Shaping a nanobody against a Hymenobacter ASCH domain

A methionine on a helix of the target, an ASCH domain-containing protein from Hymenobacter, met side chains from all three binding loops of the starting nanobody. Around it lay a tryptophan-bearing strand, several glutamates and a partly hydrophobic loop. All structures here were predicted, and every binding outcome was computed from them rather than measured.

Target sequence: MNSLDKVRSWVEMGKQIGKAVRCERGEQPAWLSVGIQKWEGTYKLYISEIREADMTAEKFIRNDLLSYASFEKLLDAYPGQTVPIEELAPLKGQRLFNPRFKDYLYE

Starting nanobody: DVQLQESGGGLVQAGGSLRLSCAASGSVPFGIVSGWWRQAPGKEREFVARIFLNDYTDLADSVKGRFTISIDSAENTLALQMNRLKPEDTAVYYCFALFGKSYWGQGTQVTVSS

Predicted complex (target, then binder):
Amino acid sequence: MNSLDKVRSWVEMGKQIGKAVRCERGEQPAWLSVGIQKWEGTYKLYISEIREADMTAEKFIRNDLLSYASFEKLLDAYPGQTVPIEELAPLKGQRLFNPRFKDYLYE
Amino acid sequence: DVQLQESGGGLVQAGGSLRLSCAASGSVPFGIVSGWWRQAPGKEREFVARIFLNDYTDLADSVKGRFTISIDSAENTLALQMNRLKPEDTAVYYCFALFGKSYWGQGTQVTVSS
């Protein structure tokens, strides 16, 4: 568990932070992923949920990239119950999302 | 403009080893899940091994103890180490990554002779 000040520090440096957790969705496990990155002056919040059985079919329950003008606005919108923001950390060379996904329109 | 490319396939005798690699082009890292599926002639594509964010791994029962999956984040490559290969492992092996979208490689042939 990280302090909110530490999380803010990572975000303001432009690091991508995130966490993915395995959860139960009925009879099949699913993965809920949450990520944050400051990119080109905006604060990106990525939220996805997908069942393990649906990953190869690209059948997401949720696959959202949201943009906010400030870290505080992102905090106000953060869906904190399942993955508290204090659990987000740098991803050790992996990336959860591309902050430019908005340019590709998740089509 | 985003592609996965497999390498390391070939012909090997039963009991031998091969190491498959998958390189991602563009900005496709190995994200939430990455892995390997295979398809033998006349059969459907089947799961072999996958690795999730934070290094949790899952392997098909038929390859447990023989295959190991890993990501080299510095080189942005996904690897499948295949040991004690059997003729039943003969197939085209496909690299897969889920990073906002599903990405598949073109496949690499693995042939295990008796």

Numbering runs sequentially along each chain, without an antibody scheme. Each trial edited the best design so far, the current lead.

Trial 1 changed Ile32 to Leu in CDR1, Phe52 to Ala in CDR2 and Phe96 to Ile in CDR3. On the target, Ile32 had touched Ser33 and Leu96, Phe52 had met Trp31 and Met55, and Phe96 had covered Met55 and Thr56. Predicted affinity fell sharply, and no reliable pose emerged. Removing two rings around target Met55 may have been responsible, but neither edit was isolated.

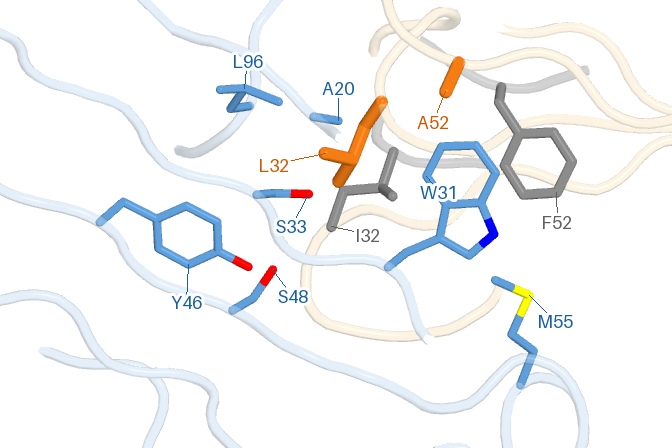
Binder Ile32 to Leu and Phe52 to Ala, old side chains gray and new ones orange, with target Trp31, Ser33, Met55 and Leu96 in blue. In every panel, a dashed line is a polar contact in that particular model; the text goes by what most predictions agree on, which may be fewer bonds.

Trial 2 paired Phe96 to Ile with Leu53 to Gln in CDR2, where the leucine had nestled among target Ala20, Leu91, Gln94 and Leu96. The variant scored far below the current lead and could not be placed confidently. A polar amide may suit that greasy patch poorly, though the lost ring could also have mattered.

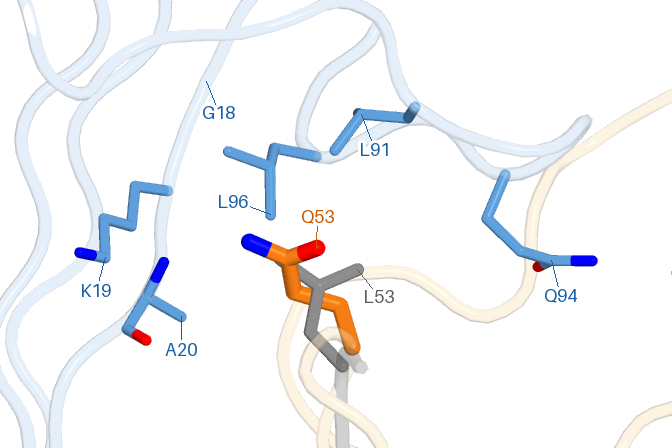
Binder Leu53 to Gln, with target Ala20, Leu91, Gln94 and Leu96.

Trial 3 changed Ser27 to Asp in CDR1 and Phe99 to Arg in CDR3. The serine's backbone had hydrogen-bonded to target Arg95, and the ring had lain along target Arg95 through Asn98 and Phe101. Predicted binding hardly moved. Asp27 made no lasting contact and Arg99 touched only target Phe97, so the ring's broad contacts seemed dispensable.

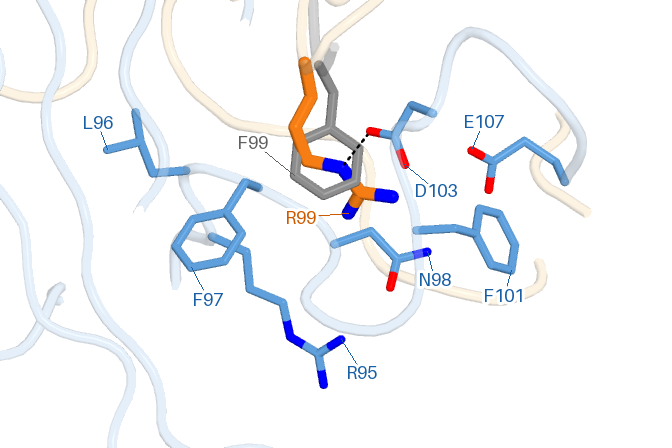
Binder Phe99 to Arg, with target Arg95, Phe97 and Phe101.

Trial 4 changed Tyr56 to Trp, at a CDR2 position resting against target Trp31. The score stayed level. The larger ring met the same partner and apparently added nothing useful.

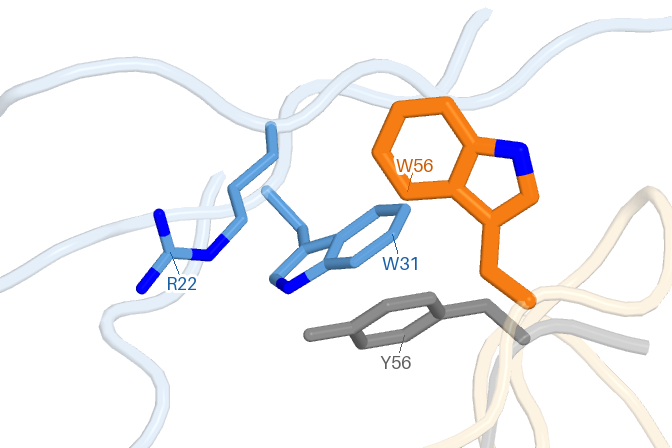
Binder Tyr56 to Trp, with target Arg22 and Trp31.

Trial 5 combined Gly31 to Asp in CDR1 with Ser102 to Asp in CDR3. The glycine had grazed target Gln94 and Arg95, while the serine had hydrogen-bonded with target Met55 and Glu58. The calculation strongly disfavored the pair and gave no trustworthy pose. Repulsion between Asp102 and target Glu58 was one plausible cause, and crowding at the former glycine another.

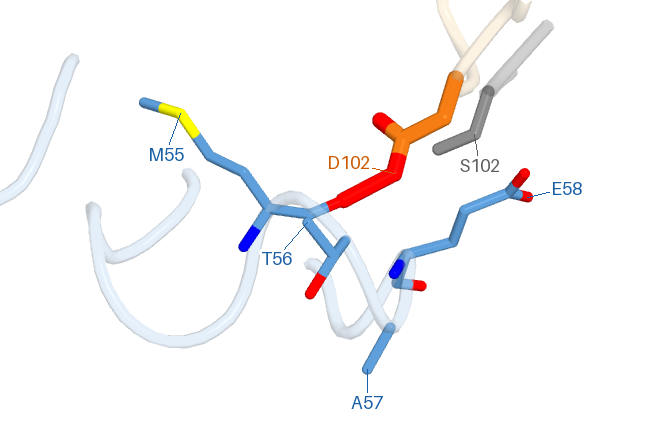
Binder Ser102 to Asp, with target Met55, Thr56 and Glu58.

Trial 6 changed Arg50 to Ile in CDR2 and Phe96 to Leu. The arginine had formed a salt bridge with target Glu52, near the ring's contact with target Met55 and Thr56. The modelled interaction got much weaker, leaving the pose uncertain. Either edit could have loosened the hold on that helical stretch.

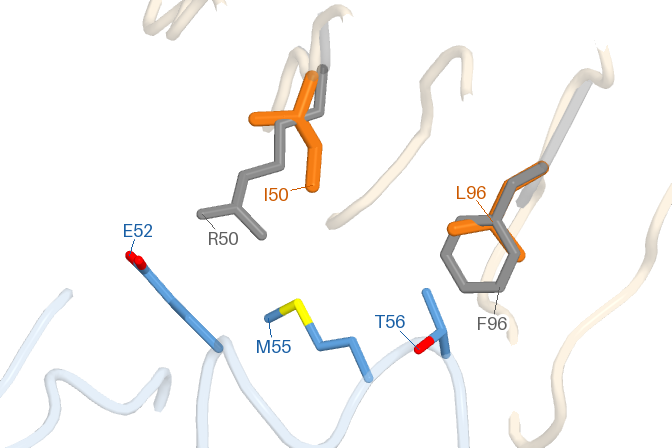
Binder Arg50 to Ile and Phe96 to Leu, overlaid on the earlier pose, with target Glu52, Met55 and Thr56.

Trial 7 made the Ile32 to Leu edit alone, replacing the side chain against target Ser33 and Leu96. Predicted affinity rose, and this became the current lead. Leu32 leaned on target Trp31 instead, probably because branching farther from the backbone fitted that ring better. This suggested that the phenylalanine edits had caused the loss in trial 1.

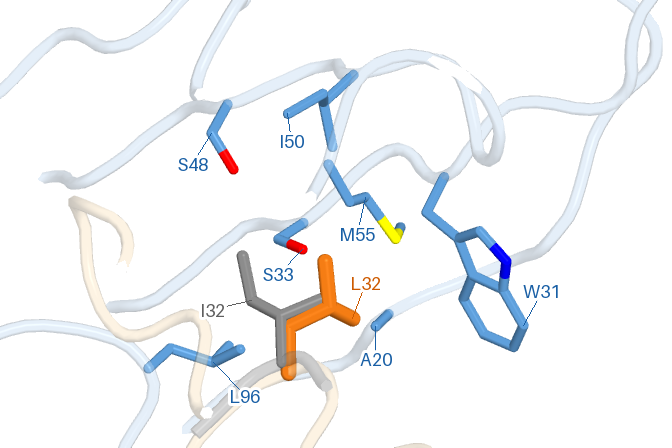
Binder Ile32 to Leu, with target Trp31, Ser33 and Leu96.

Trial 8 changed binder Asp58 to Glu, at a CDR2 position then lacking a regular partner. Predicted binding was essentially unchanged. The longer side chain formed a salt bridge with target Arg22 but also approached target Glu52, so attraction and repulsion may have cancelled.

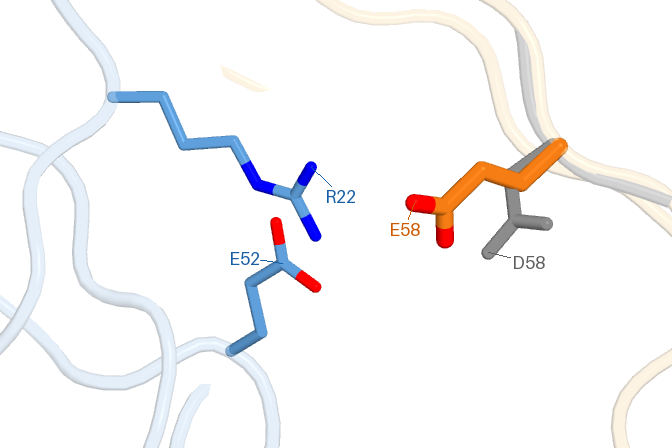
Binder Asp58 to Glu, with target Arg22 and Glu52.

Trial 9 changed Phe96 to Trp and Gly100 to Met, both in CDR3. The ring had touched target Thr56, and the glycine's backbone had hydrogen-bonded to target Asn63. The pair was predicted to boost binding greatly, and both edits were carried forward. Trp96 covered target Met55 and Thr56, while Met100 kept the backbone bond and reached target Tyr46, Phe97, Asn98 and Phe101. The flexible methionine plausibly filled an aromatic hollow that glycine had left empty.

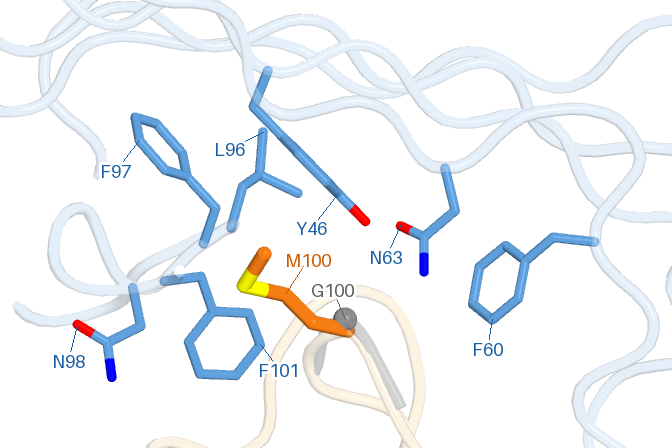
Binder Gly100 to Met, with target Tyr46, Asn63, Phe97 and Phe101.

Trial 10 changed Tyr56 to Phe, opposite target Trp31. The variant scored alongside the current lead. The ring contact persisted, suggesting that the hydroxyl contributed little.

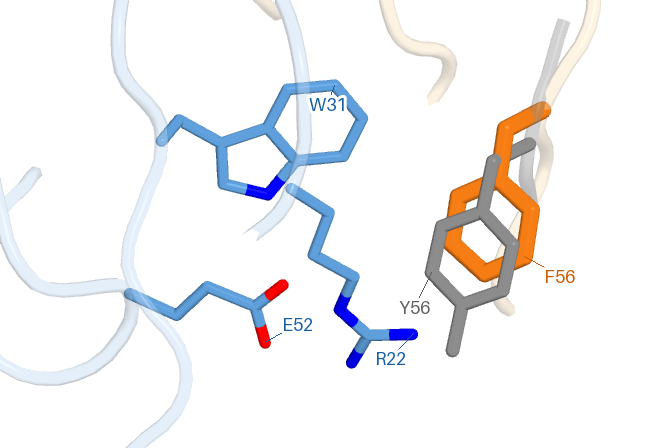
Binder Tyr56 to Phe, with target Arg22, Trp31 and Glu52.

Trial 11 combined Gly31 to Asp, Leu53 to Trp and, in CDR3, Leu98 to Trp. On the target, Gly31 had brushed Gln94 and Arg95, Leu53 had met Gln94 and Leu96, and Leu98 had sat among Ile50, Met55 and Phe60. Predicted affinity fell steeply. The pose shifted: Trp98 kept the same partners, Trp53 moved to target Trp31, Asp31 had no stable contact, and binder Val33 and Phe52 left target Met55. Added bulk may have displaced the nanobody, though the aspartate was also suspect.

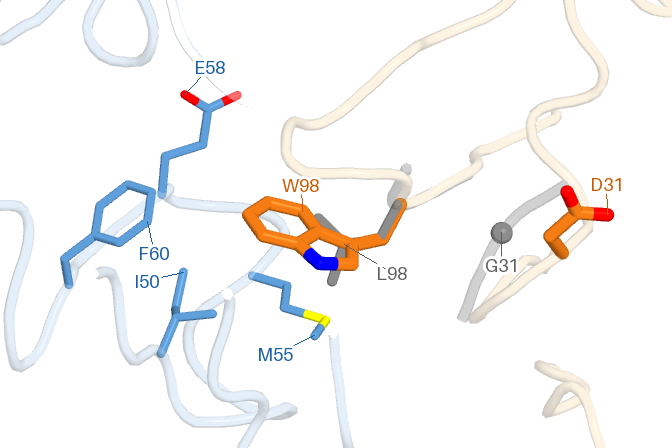
Binder Leu98 to Trp and Gly31 to Asp, with the old binder overlaid on the new pose beside target Ile50, Met55 and Phe60.

Trial 12 returned Trp96 to Phe, over target Met55 and Thr56. The modelled interaction held steady, so the current lead kept its tryptophan. Phenylalanine reached both partners too, which pointed to Met100 as the source of the gain in trial 9.

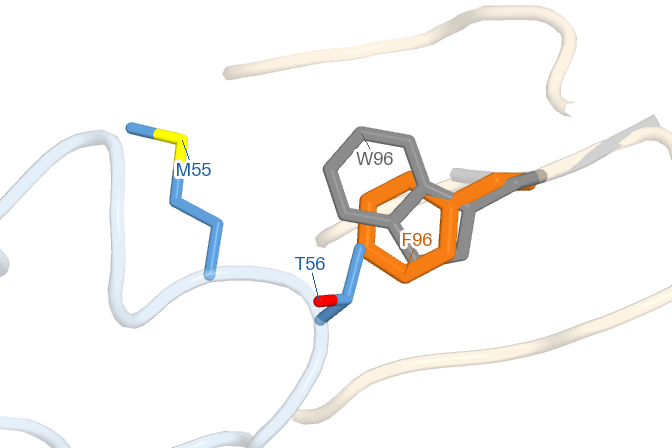
Binder Trp96 to Phe, with target Met55 and Thr56.

Trial 13 changed Gly31 to Ala, at the edge of target Gln94 and Arg95, and Tyr56 to Ile, against target Trp31. These edits were predicted to diminish binding. Ala31 remained peripheral, Ile56 only skimmed target Arg22 and Trp31, and binder Asn54 also lost that tryptophan. Losing the ring-to-ring contact was a likely cause, although alanine may have contributed.

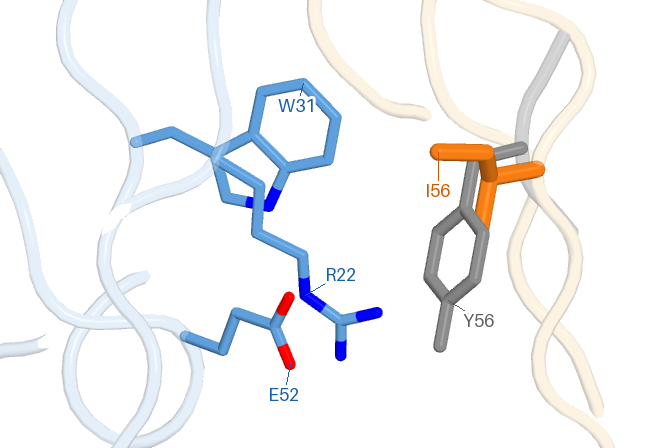
Binder Tyr56 to Ile, with target Arg22, Trp31 and Glu52.

Trial 14 changed Arg50 to Tyr, replacing the salt-bridge partner of target Glu52. Predicted affinity stayed about the same. Tyr50 merely grazed target Thr56, so the bridge appeared unnecessary in this design.

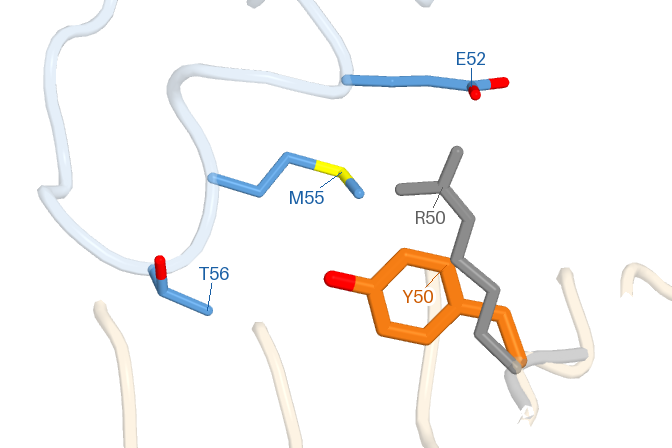
Binder Arg50 to Tyr, with target Glu52, Met55 and Thr56.

Trial 15 changed Met100 to Tyr and Ser102 to Arg. The methionine had occupied the aromatic hollow, and the serine had lain against target Glu58. The result scored far below the current lead. Tyr100 retained target Tyr46 and Phe101 but lost Phe97 and Asn98. Arg102 engaged target Thr56, which binder framework residue Trp104 no longer touched. A rigid ring may have fitted the hollow poorly, or the arginine may have displaced Trp104.

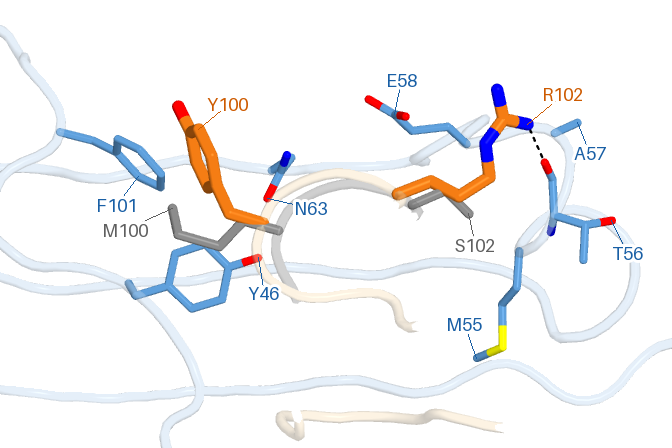
Binder Met100 to Tyr and Ser102 to Arg, with target Tyr46, Thr56, Glu58 and Phe101.

Trial 16 combined Phe30 to Gln and Val33 to Ala in CDR1 with Asp58 to Glu. Phe30 had lacked a consistent partner, Val33 had touched target Met55, and Asp58 had sat near target Glu52. The calculation favored the set, which became the current lead. Gln30 met target Gln94 and hydrogen-bonded to the backbone of target Arg95, as did binder Gly31. Ala33 lost its contact, and binder Glu58 bridged to target Arg22. Since Asp58 to Glu had been neutral earlier, the CDR1 hydrogen bonds offered a plausible but unproven explanation.

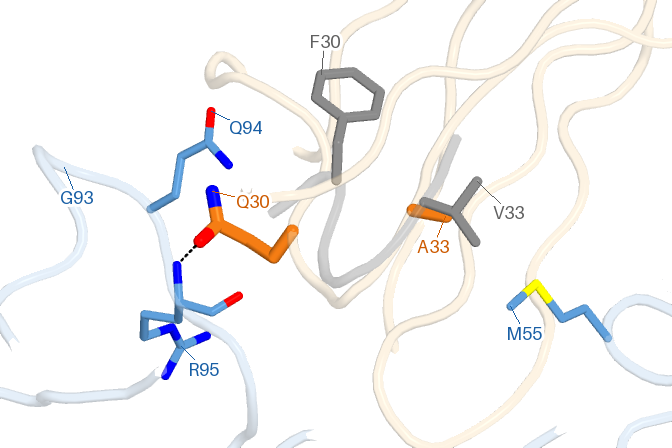
Binder Phe30 to Gln and Val33 to Ala, with target Met55, Gln94 and Arg95.

Trial 17 changed Trp96 to Phe, over target Met55 and Thr56, and Leu98 to Phe, among target Ile50, Met55 and Phe60. The calculation showed no clear preference. Phe96 kept target Thr56 and Phe98 kept all the leucine's partners, suggesting room for a modest ring.

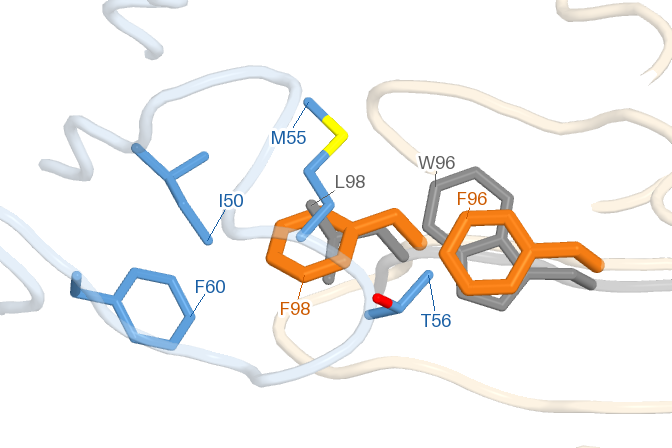
Binder Leu98 to Phe and Trp96 to Phe, with target Ile50, Met55, Thr56 and Phe60.

Trial 18 changed Gly31 to Ser, Leu32 to Gln and Tyr103 to Leu. Gly31 had bonded to the backbone of target Arg95, Leu32 had rested on target Trp31, and Tyr103 in CDR3 had no persistent contact. The modelled interaction got far weaker. Ser31 only brushed target Arg95, Gln32 turned to target Ser33 and Ser48, and Leu103 stayed unengaged. Binder Gln30 also lost its hydrogen bond and binder Glu58 its salt bridge, so a disturbed CDR1 seemed the likeliest cause.

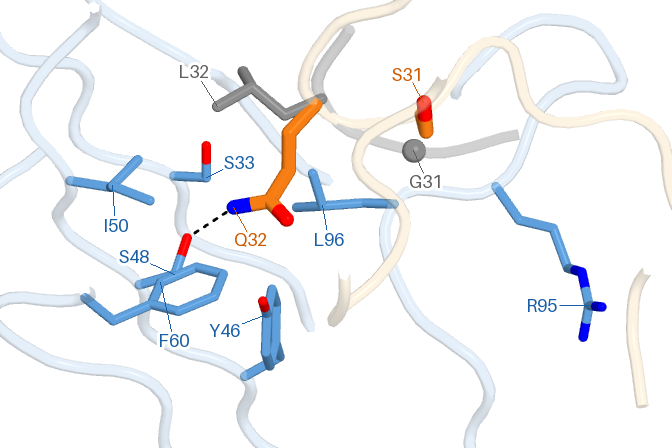
Binder Leu32 to Gln and Gly31 to Ser, with target Ser33, Ser48 and Arg95.

The best design came from trial 16 and scored far above the start, with a confidently predicted interface. It carried Phe30 to Gln, Ile32 to Leu, Val33 to Ala, Asp58 to Glu, Phe96 to Trp and Gly100 to Met.

Final nanobody: DVQLQESGGGLVQAGGSLRLSCAASGSVPQGLASGWWRQAPGKEREFVARIFLNDYTELADSVKGRFTISIDSAENTLALQMNRLKPEDTAVYYCWALFMKSYWGQGTQVTVSS

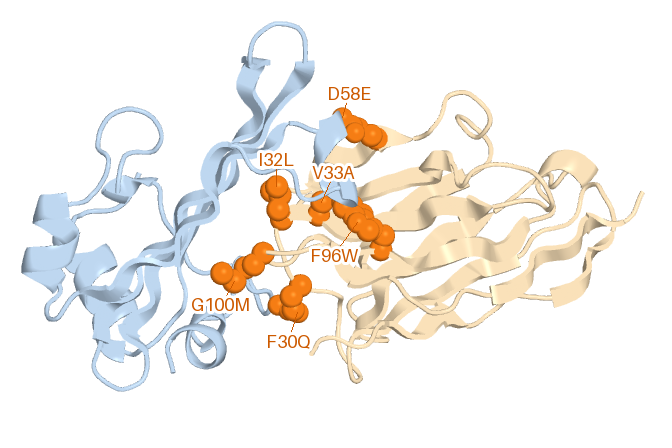
The final complex, with the target pale blue, the binder pale orange and the side chains that differ from the start as orange spheres.

For this target, the predictions most clearly favored well-fitted hydrophobic side chains: methionine at binder position 100, among target Tyr46, Phe97 and Phe101, and leucine at 32, against target Trp31. The better-scoring designs also kept aromatic rings at binder positions 52, 56 and 96, around target Trp31, Met55 and Thr56, with leucine at 53 and leucine or phenylalanine at 98. Binder Gln30 and Gly31 supplied hydrogen bonds to the target's loop, while salt bridges made little difference when tested alone.

The predictions disfavored designs that removed those rings, put glutamine at binder position 32 or 53, put tryptophan at 53 and 98 or tyrosine at 100, or replaced the small binder residues Gly31 and Ser102. Each of those edits came with others, so the warnings apply most firmly to the combinations tried.